The target, a pyridoxamine 5'-phosphate oxidase putative domain-containing protein from Alphaproteobacteria, is represented by this sequence: MRDEIKQIELKKKKLIENNNSIIISVNGDDVVDLGYAPYVFYENYYYIFVSELSTHVKLLLKQKVGTFMIINDETNSQNIWARIRLKFSAKIEVVIRDSEDFSIICEKIRYKHGKTMNLIKQFSDFHLIKIIPSRGTFISGFGNAFNLEGQYLNVINKIRP

The starting design is a 63-residue minibinder: MRELTEEQKEAVLAESEEAVNGMVKKYGLSPEEKAEYLEVFTEDAERQLARRLEKQEEAAAEQ

This is the structural model for those sequences.
């Protein structure tokens, strides 16, 4: 049990570290919208830098909550029926542009995703969004799903059939 | 660093030009800004493609 949980935590960490983008789902104003963005994982939070001109970002900024997914690419998945994925509910906060955190996290985005970050950073329609998880599910394979709890998305238990 | 083929570079440039043209319209970029943005955007896209190809080769080699 403990060794199995440790192995699942390692697989979850590997997924987070080896992927570049996060899928964003937001429900509001009688619609559901989807989008995606490159992300960085820093101090157990997820950060995206996104334009308010996108519908899903407008909804996210208004609702302050959303559902998010990081999923392994099809090309890196041996079985299309069993793609490894992390899905979670979260609240969001906007990181203020004059803050030390804004500068630190923008540099992490530049390091991971490239110098384009420095170009778009100056546009006022873009916002740095901190994603704070509350609960979720990690799927490590077919029939292998686990409940996650808290802002650290700690593995709690396997979901039994 | 993986070296890209000329075909791969041409495809990356075409996608990058389309994206930067959108930014020109949206943000009113000057010709100098457009040139800088195209260079940076293309370099990022080429690096991302090269990294993806290296990852695929590493996965194949582990078999």

The site centres on the target's stretch from His113 to Asp125. From the binder's first helix, Lys26 rests against target Leu53, while Tyr27 lies against target Phe123 and hydrogen-bonds to Asp125. On the second helix, Tyr37 covers target Leu119 and Phe123 and hydrogen-bonds to Gln122, Val40 meets target Lys115 and Leu119, and Phe41 meets target Thr116. Binder Asp44 hydrogen-bonds to target Lys115 and Thr116, and binder Gln48 to the backbone of target His113.

All structures and binding effects here are computed, not measured. Each mutant is built on the best design so far, called the template.

For E36A/Y37F/Q48M, predicted binding deteriorates relative to the template. Binder Phe37 still covers target Leu119 and Phe123 but has no hydroxyl for Gln122, Met48 gives up the bond to target His113, and position 36 stays marginal. A new salt bridge from binder Glu43 to target Lys115 apparently does not compensate, though no one substitution can be blamed.

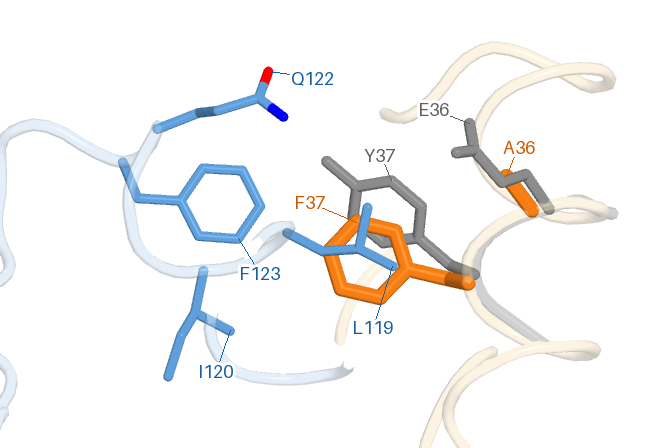
Y37F and E36A near target Leu119, Gln122 and Phe123, with old side chains gray, new ones orange and target residues blue. Dashes in these pictures mark polar contacts in a single prediction; the text goes by what most predictions agree on, which may be fewer bonds.

When Y27Q/Q48I is introduced, predicted binding is greatly weakened, and the binder can no longer be placed reliably. Glutamine lacks the ring that Tyr27 lays against target Phe123, and isoleucine's side chain cannot hydrogen-bond to target His113. Either loss may contribute.

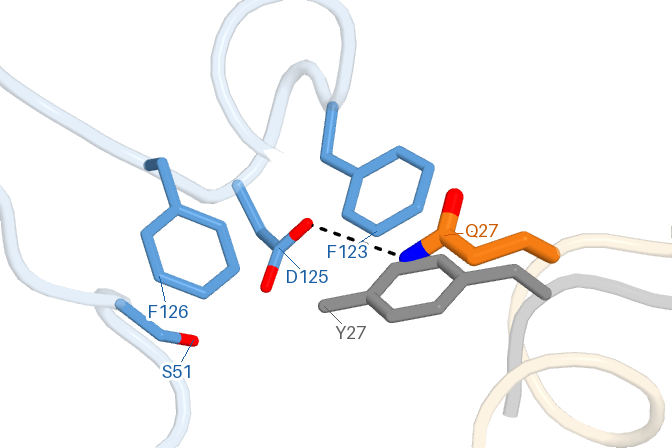
Y27Q beside target Phe123, Asp125 and Phe126.

Y27L/Y37L/D44H is expected to bind far more loosely than the template. No dependable arrangement emerges, so only the old contacts offer clues. Both leucines remove a ring and a hydroxyl near target Phe123, while histidine replaces a compact carboxylate well suited to the backbone of target Lys115 and Thr116.

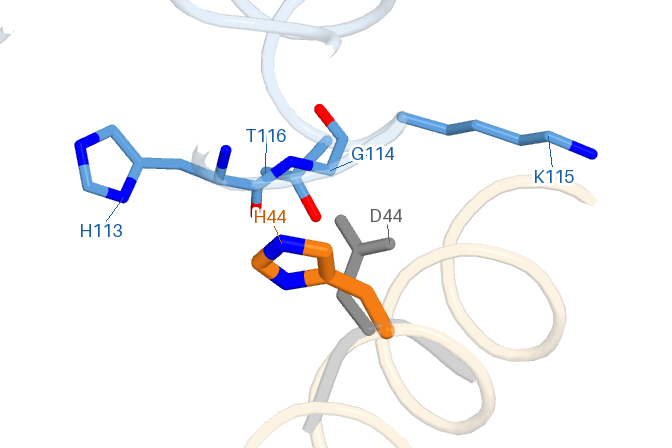
D44H, laid onto the earlier design's pose, with target Gly114, Lys115 and Thr116.

With Q8E/V12A/R47Q, computed binding persists essentially unchanged. None of these binder positions holds a lasting contact with the target before or after, which probably explains their tolerance. Elsewhere, Phe41 reaches target Leu119 and Glu43 pairs with target Lys115, without evident benefit. The starting design remains the template.

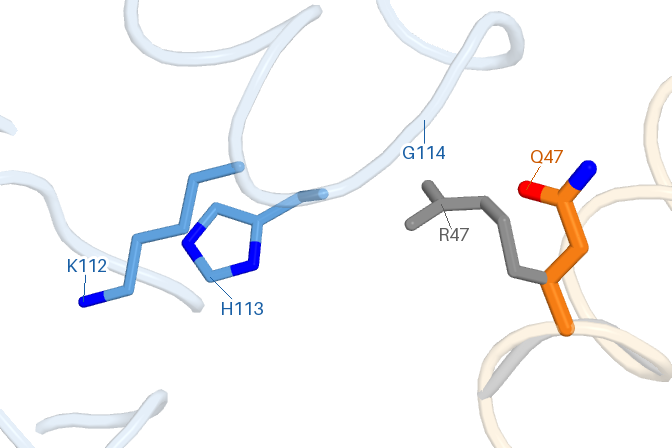
R47Q near target Lys112, His113 and Gly114.

Introducing Y37V/D44S sharply weakens modelled binding and leaves the binder's placement uncertain. Valine is probably too short to span target Leu119 and Phe123 as Tyr37 does. Serine lacks the charge and paired oxygens with which Asp44 engages the start of a target helix, where backbone amides typically welcome an acidic partner.

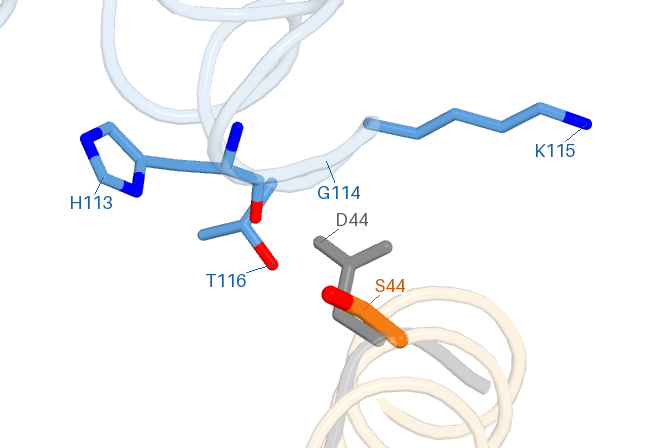
D44S, laid onto the earlier design's pose, with target Gly114, Lys115 and Thr116.

Y37T/K55L is predicted to be much looser than the template, with no trustworthy bound structure. Binder Lys55 only grazes target Asn18 to begin with, so exchanging the broad Tyr37 ring for a small polar threonine is the more obvious suspect, although this pair does not isolate it.

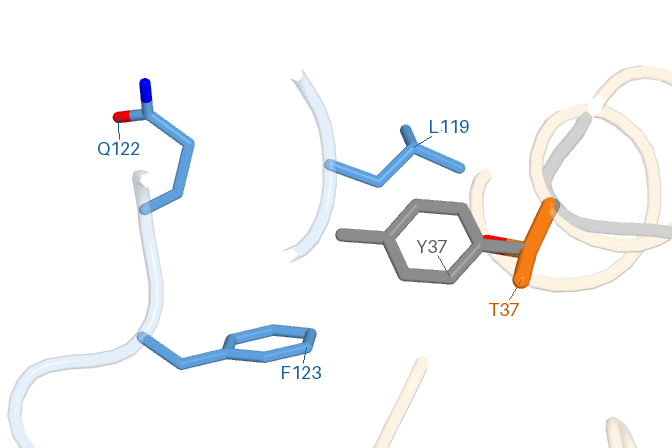
Y37T beside target Leu119, Gln122 and Phe123.

For V40K/K55L, predicted binding deteriorates steeply. Binder Lys40 retains valine's contacts with target Lys115 and Leu119, Leu55 settles against target Asn18, and the binder's far end gains contacts with target Thr75 and Gln78. These contacts do not explain the drop. A positive charge beside target Lys115 may be costly, but K55L, shared with the previous mutant, could also be responsible.

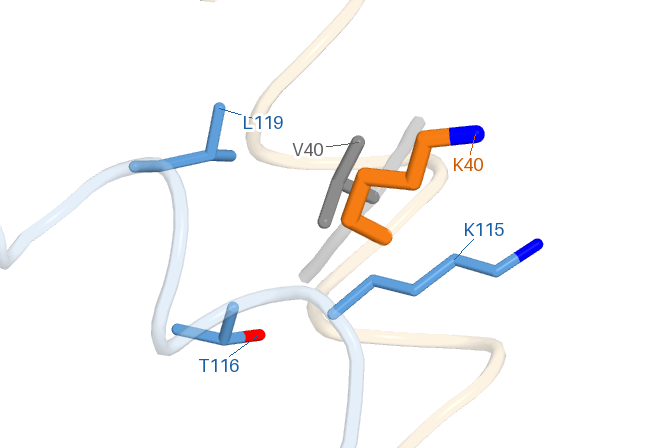
V40K with target Lys115, Thr116 and Leu119.

When Y37E/K55E enters the template, computed binding is greatly weakened and the complex has no reliable geometry. Glutamate at binder position 37 would offer a charge to the oily side chains of target Leu119 and Phe123, plausibly a poor exchange for a ring. The effect of reversing the charge near target Asn18 cannot be separated from it.

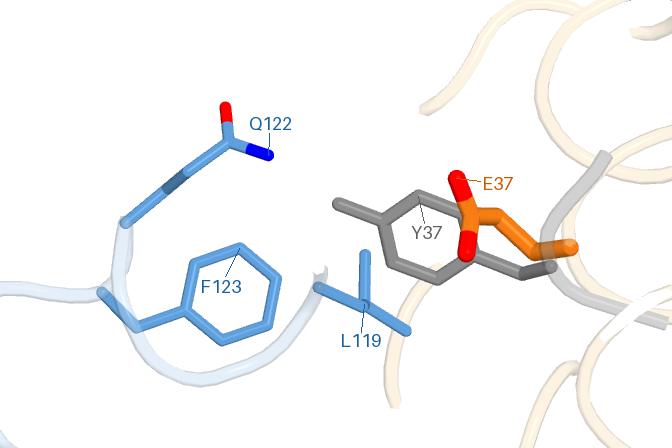
Y37E beside target Leu119, Gln122 and Phe123.

K26T/Y37F is predicted to bind more tightly than the template. The shorter Thr26 largely withdraws from target Leu53, and Phe37 keeps the contacts with target Leu119 and Phe123 while dropping the bond to Gln122. The ring therefore seems to matter more than the hydroxyl, though no new contact accounts for the gain. This mutant becomes the template.

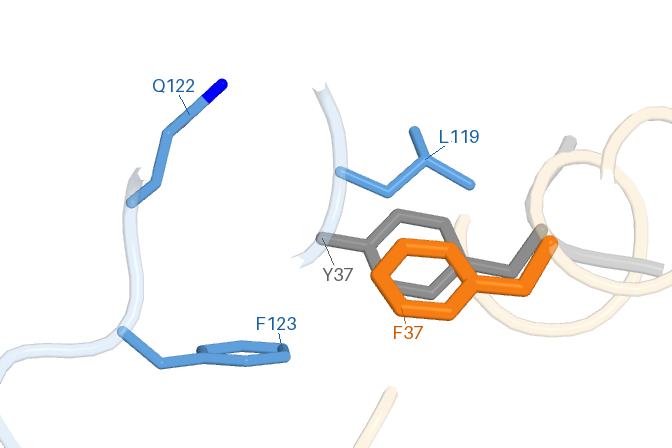
Y37F beside target Leu119, Gln122 and Phe123.

With L29A/E36K/F41M, modelled binding deteriorates. Ala29, in the binder's loop, loses a light touch on target Phe123, and Lys36 leaves target Leu119, against which Glu36 rests in this template. Met41 preserves the contact with target Thr116. Binder Met23 now meets target Phe123 while Phe37 loses it, suggesting a less favorable fit over the hydrophobic patch.

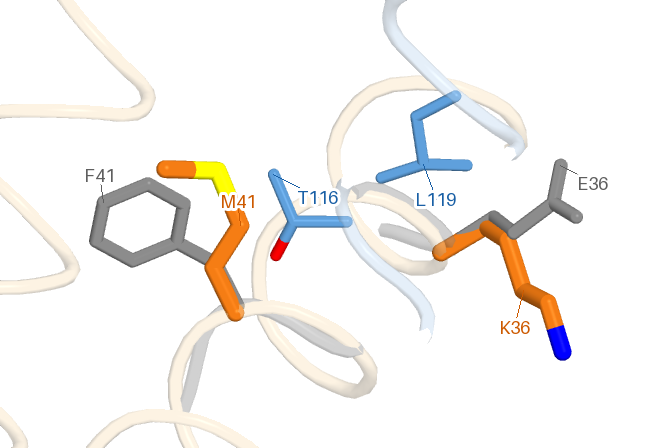
F41M and E36K with target Thr116 and Leu119.

Introducing K9L/A60E leaves predicted binding essentially unchanged. Both positions lie toward the binder's ends and engage the target in neither form, so even changes of charge appear to matter little there. Neither substitution is kept.

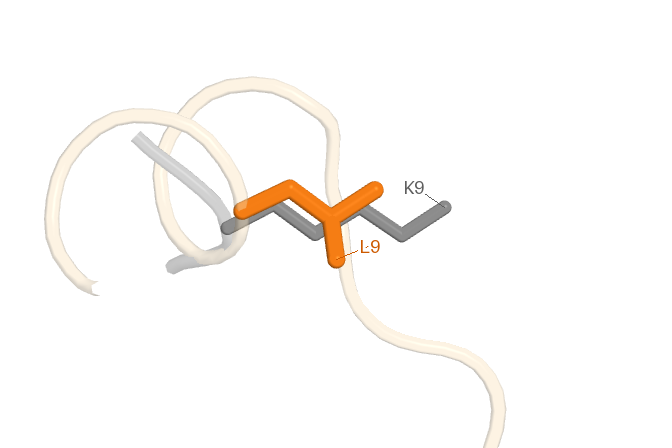
K9L, with no target residue close enough to draw.

F37Y/R47N/Q48F is expected to be indistinguishable from the template, which stays in place. Tyr37 restores the bond to target Gln122, Phe48 trades the bond to target His113 for a glancing contact with Asn20, and position 47 remains unengaged. The hydrogen bonds gained and lost may cancel, or both may be worth little.

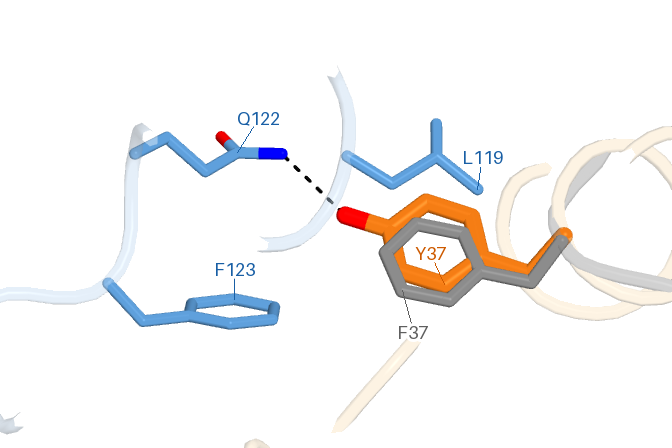
F37Y beside target Leu119, Gln122 and Phe123.

For E18D/E54Q, computed binding holds about level. One substitution shortens an acid on the binder's first helix and the other neutralizes an acid on the second. Neither position has a persistent partner on the target, consistent with the flat result, and the template is retained.

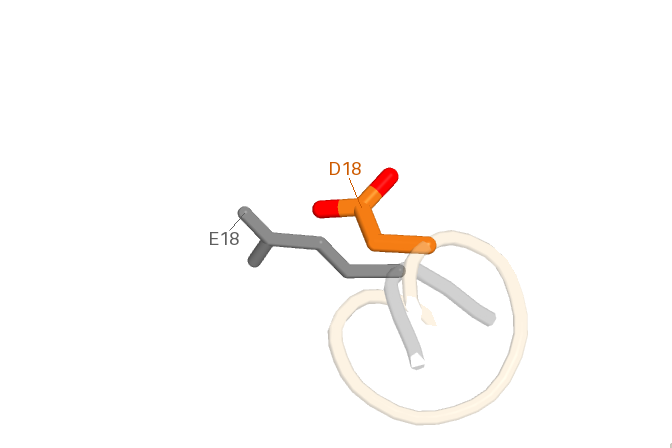
E18D, with no target residue close enough to draw.

When L29M/E43K/K55Y is introduced, predicted binding is weakened. Met29 sits more fully against target Phe123, Tyr55 shifts from the edge of target Asn18 onto Asn76, and Phe37 adds target Ile120. Against these gains, E43K turns an acid near target Lys115 into a like charge that makes no contact. That reversal may outweigh the extra packing.

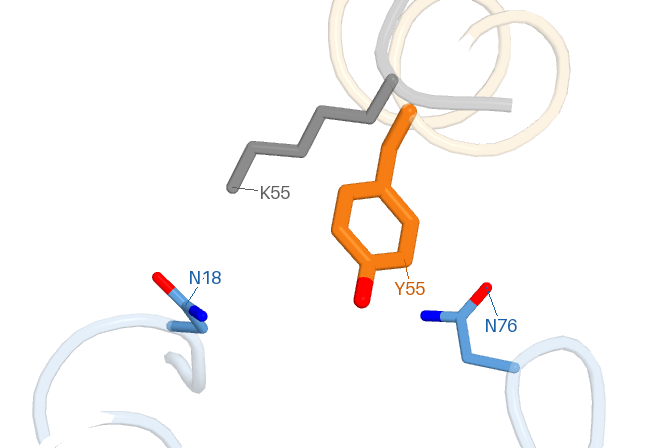
K55Y with target Asn18 and Asn76.

E36K/F37H/Q56W is modelled as looser than the template. His37 still spans target Leu119 and Phe123, but its more polar ring may suit them less. Lys36 pulls back from target Leu119, and Phe41 loses target Thr116. The gains, including Trp56 against target Thr75 and a salt bridge from Glu43 to target Lys115, seem insufficient.

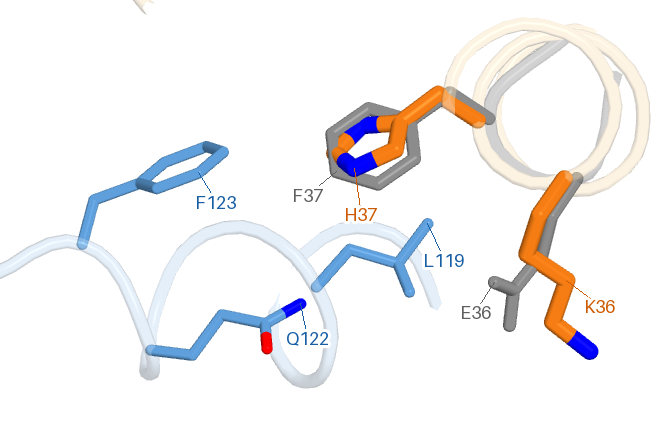
F37H and E36K near target Leu119, Gln122 and Phe123.

With A45G/Q48F/R52E, predicted binding improves. Position 45 stays out of contact, Phe48 exchanges the bond to target His113 for a brush with Asn20, and the previously unengaged position 52 now sets an acid near target Asp73, normally a repulsive pairing. Binder Glu43 gains its salt bridge to target Lys115, but that also appears in weaker mutants, so the contacts leave the improvement unexplained. All three substitutions pass into the template.

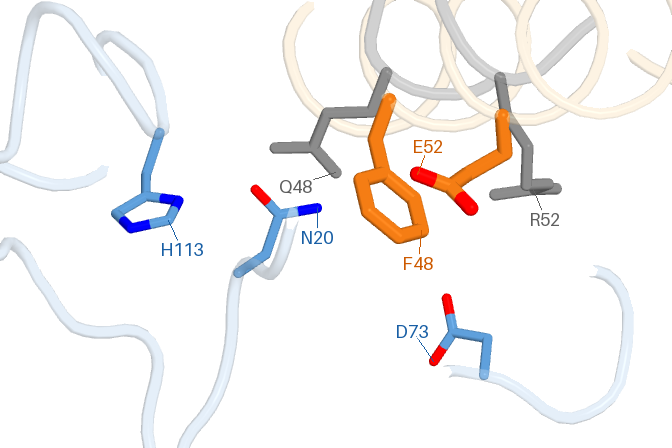
Q48F and R52E with target Asn20, Asp73 and His113.

Introducing Y27L/E36F/F37H greatly weakens computed binding, and no credible placement is found. Leu27 cannot reproduce tyrosine's bond to target Asp125, His37 makes a hydrophobic contact more polar, and Phe36 adds bulk where glutamate meets target Leu119. Disturbing both rings around target Phe123 together is a plausible cause.

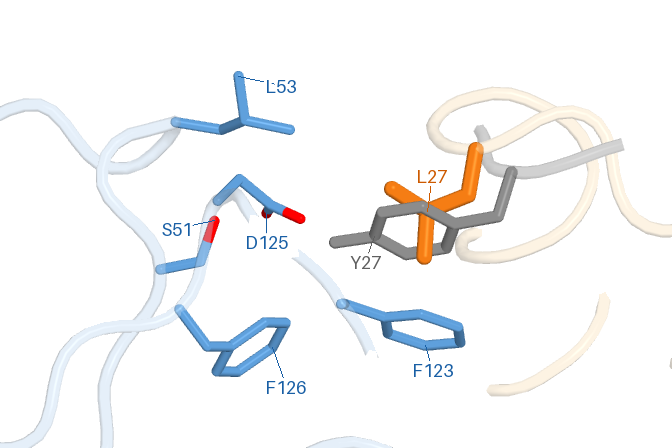
Y27L among target Leu53, Phe123, Asp125 and Phe126.

Y27W/F41W/F48N is predicted to be far looser than the template. Trp27 keeps tyrosine's contacts, including the bond to target Asp125, and adds target Leu53 and Phe126. Trp41 still meets target Thr116, while Asn48 loses only a faint contact with target Asn20. The contacts alone do not explain so large a loss, though the bulkier rings may strain the fit.

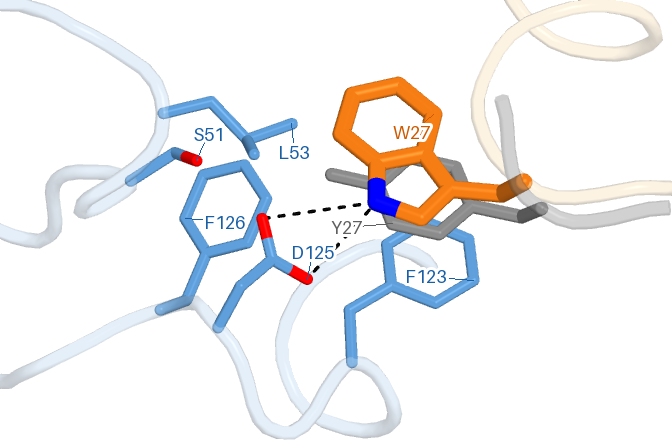
Y27W among target Leu53, Phe123, Asp125 and Phe126.

The best design overall carries K26T/Y37F/A45G/Q48F/R52E and is predicted to bind better than the start, with a confidently modelled interface: MRELTEEQKEAVLAESEEAVNGMVKTYGLSPEEKAEFLEVFTEDGERFLARELEKQEEAAAEQ

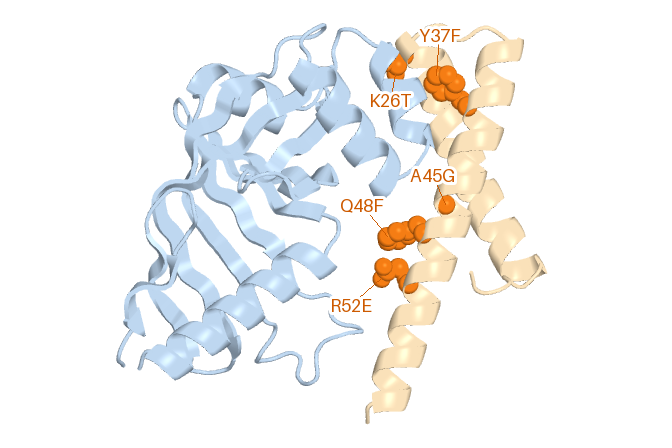
The final complex, with the target pale blue, the binder pale orange and side chains that differ from the start as orange spheres.

The predictions favor a binder that covers target Leu119 and Phe123 with moderately sized aromatic rings. Tyrosine suits binder position 27, where it also bonds to target Asp125, and phenylalanine or tyrosine suits position 37. Binder Leu29, Glu36, Val40 and Phe41 extend this packing toward target Lys115 and Thr116. Acids are favored at that end, with Asp44 bonding to the target backbone and Glu43 pairing with target Lys115. In the final model, binder Arg47 also bonds to the backbone of target Tyr111 and Lys112, and Gln56 rests on target Thr75, although earlier templates tolerate replacing Arg47. The hydrogen bonds to target Gln122 and His113 appear dispensable.

The predictions disfavor mutants with aliphatic, small polar, charged or histidine side chains at binder position 37, lysine at 36, 40 or 43, or replacements of Tyr27, Phe41, Asp44 or Lys55. Because every substitution arrives with others, these preferences are inferences from combinations, and the favorable sets, K26T/Y37F and A45G/Q48F/R52E, are best kept intact. Larger side chains and extra contacts do not by themselves bring tighter predicted binding to this target.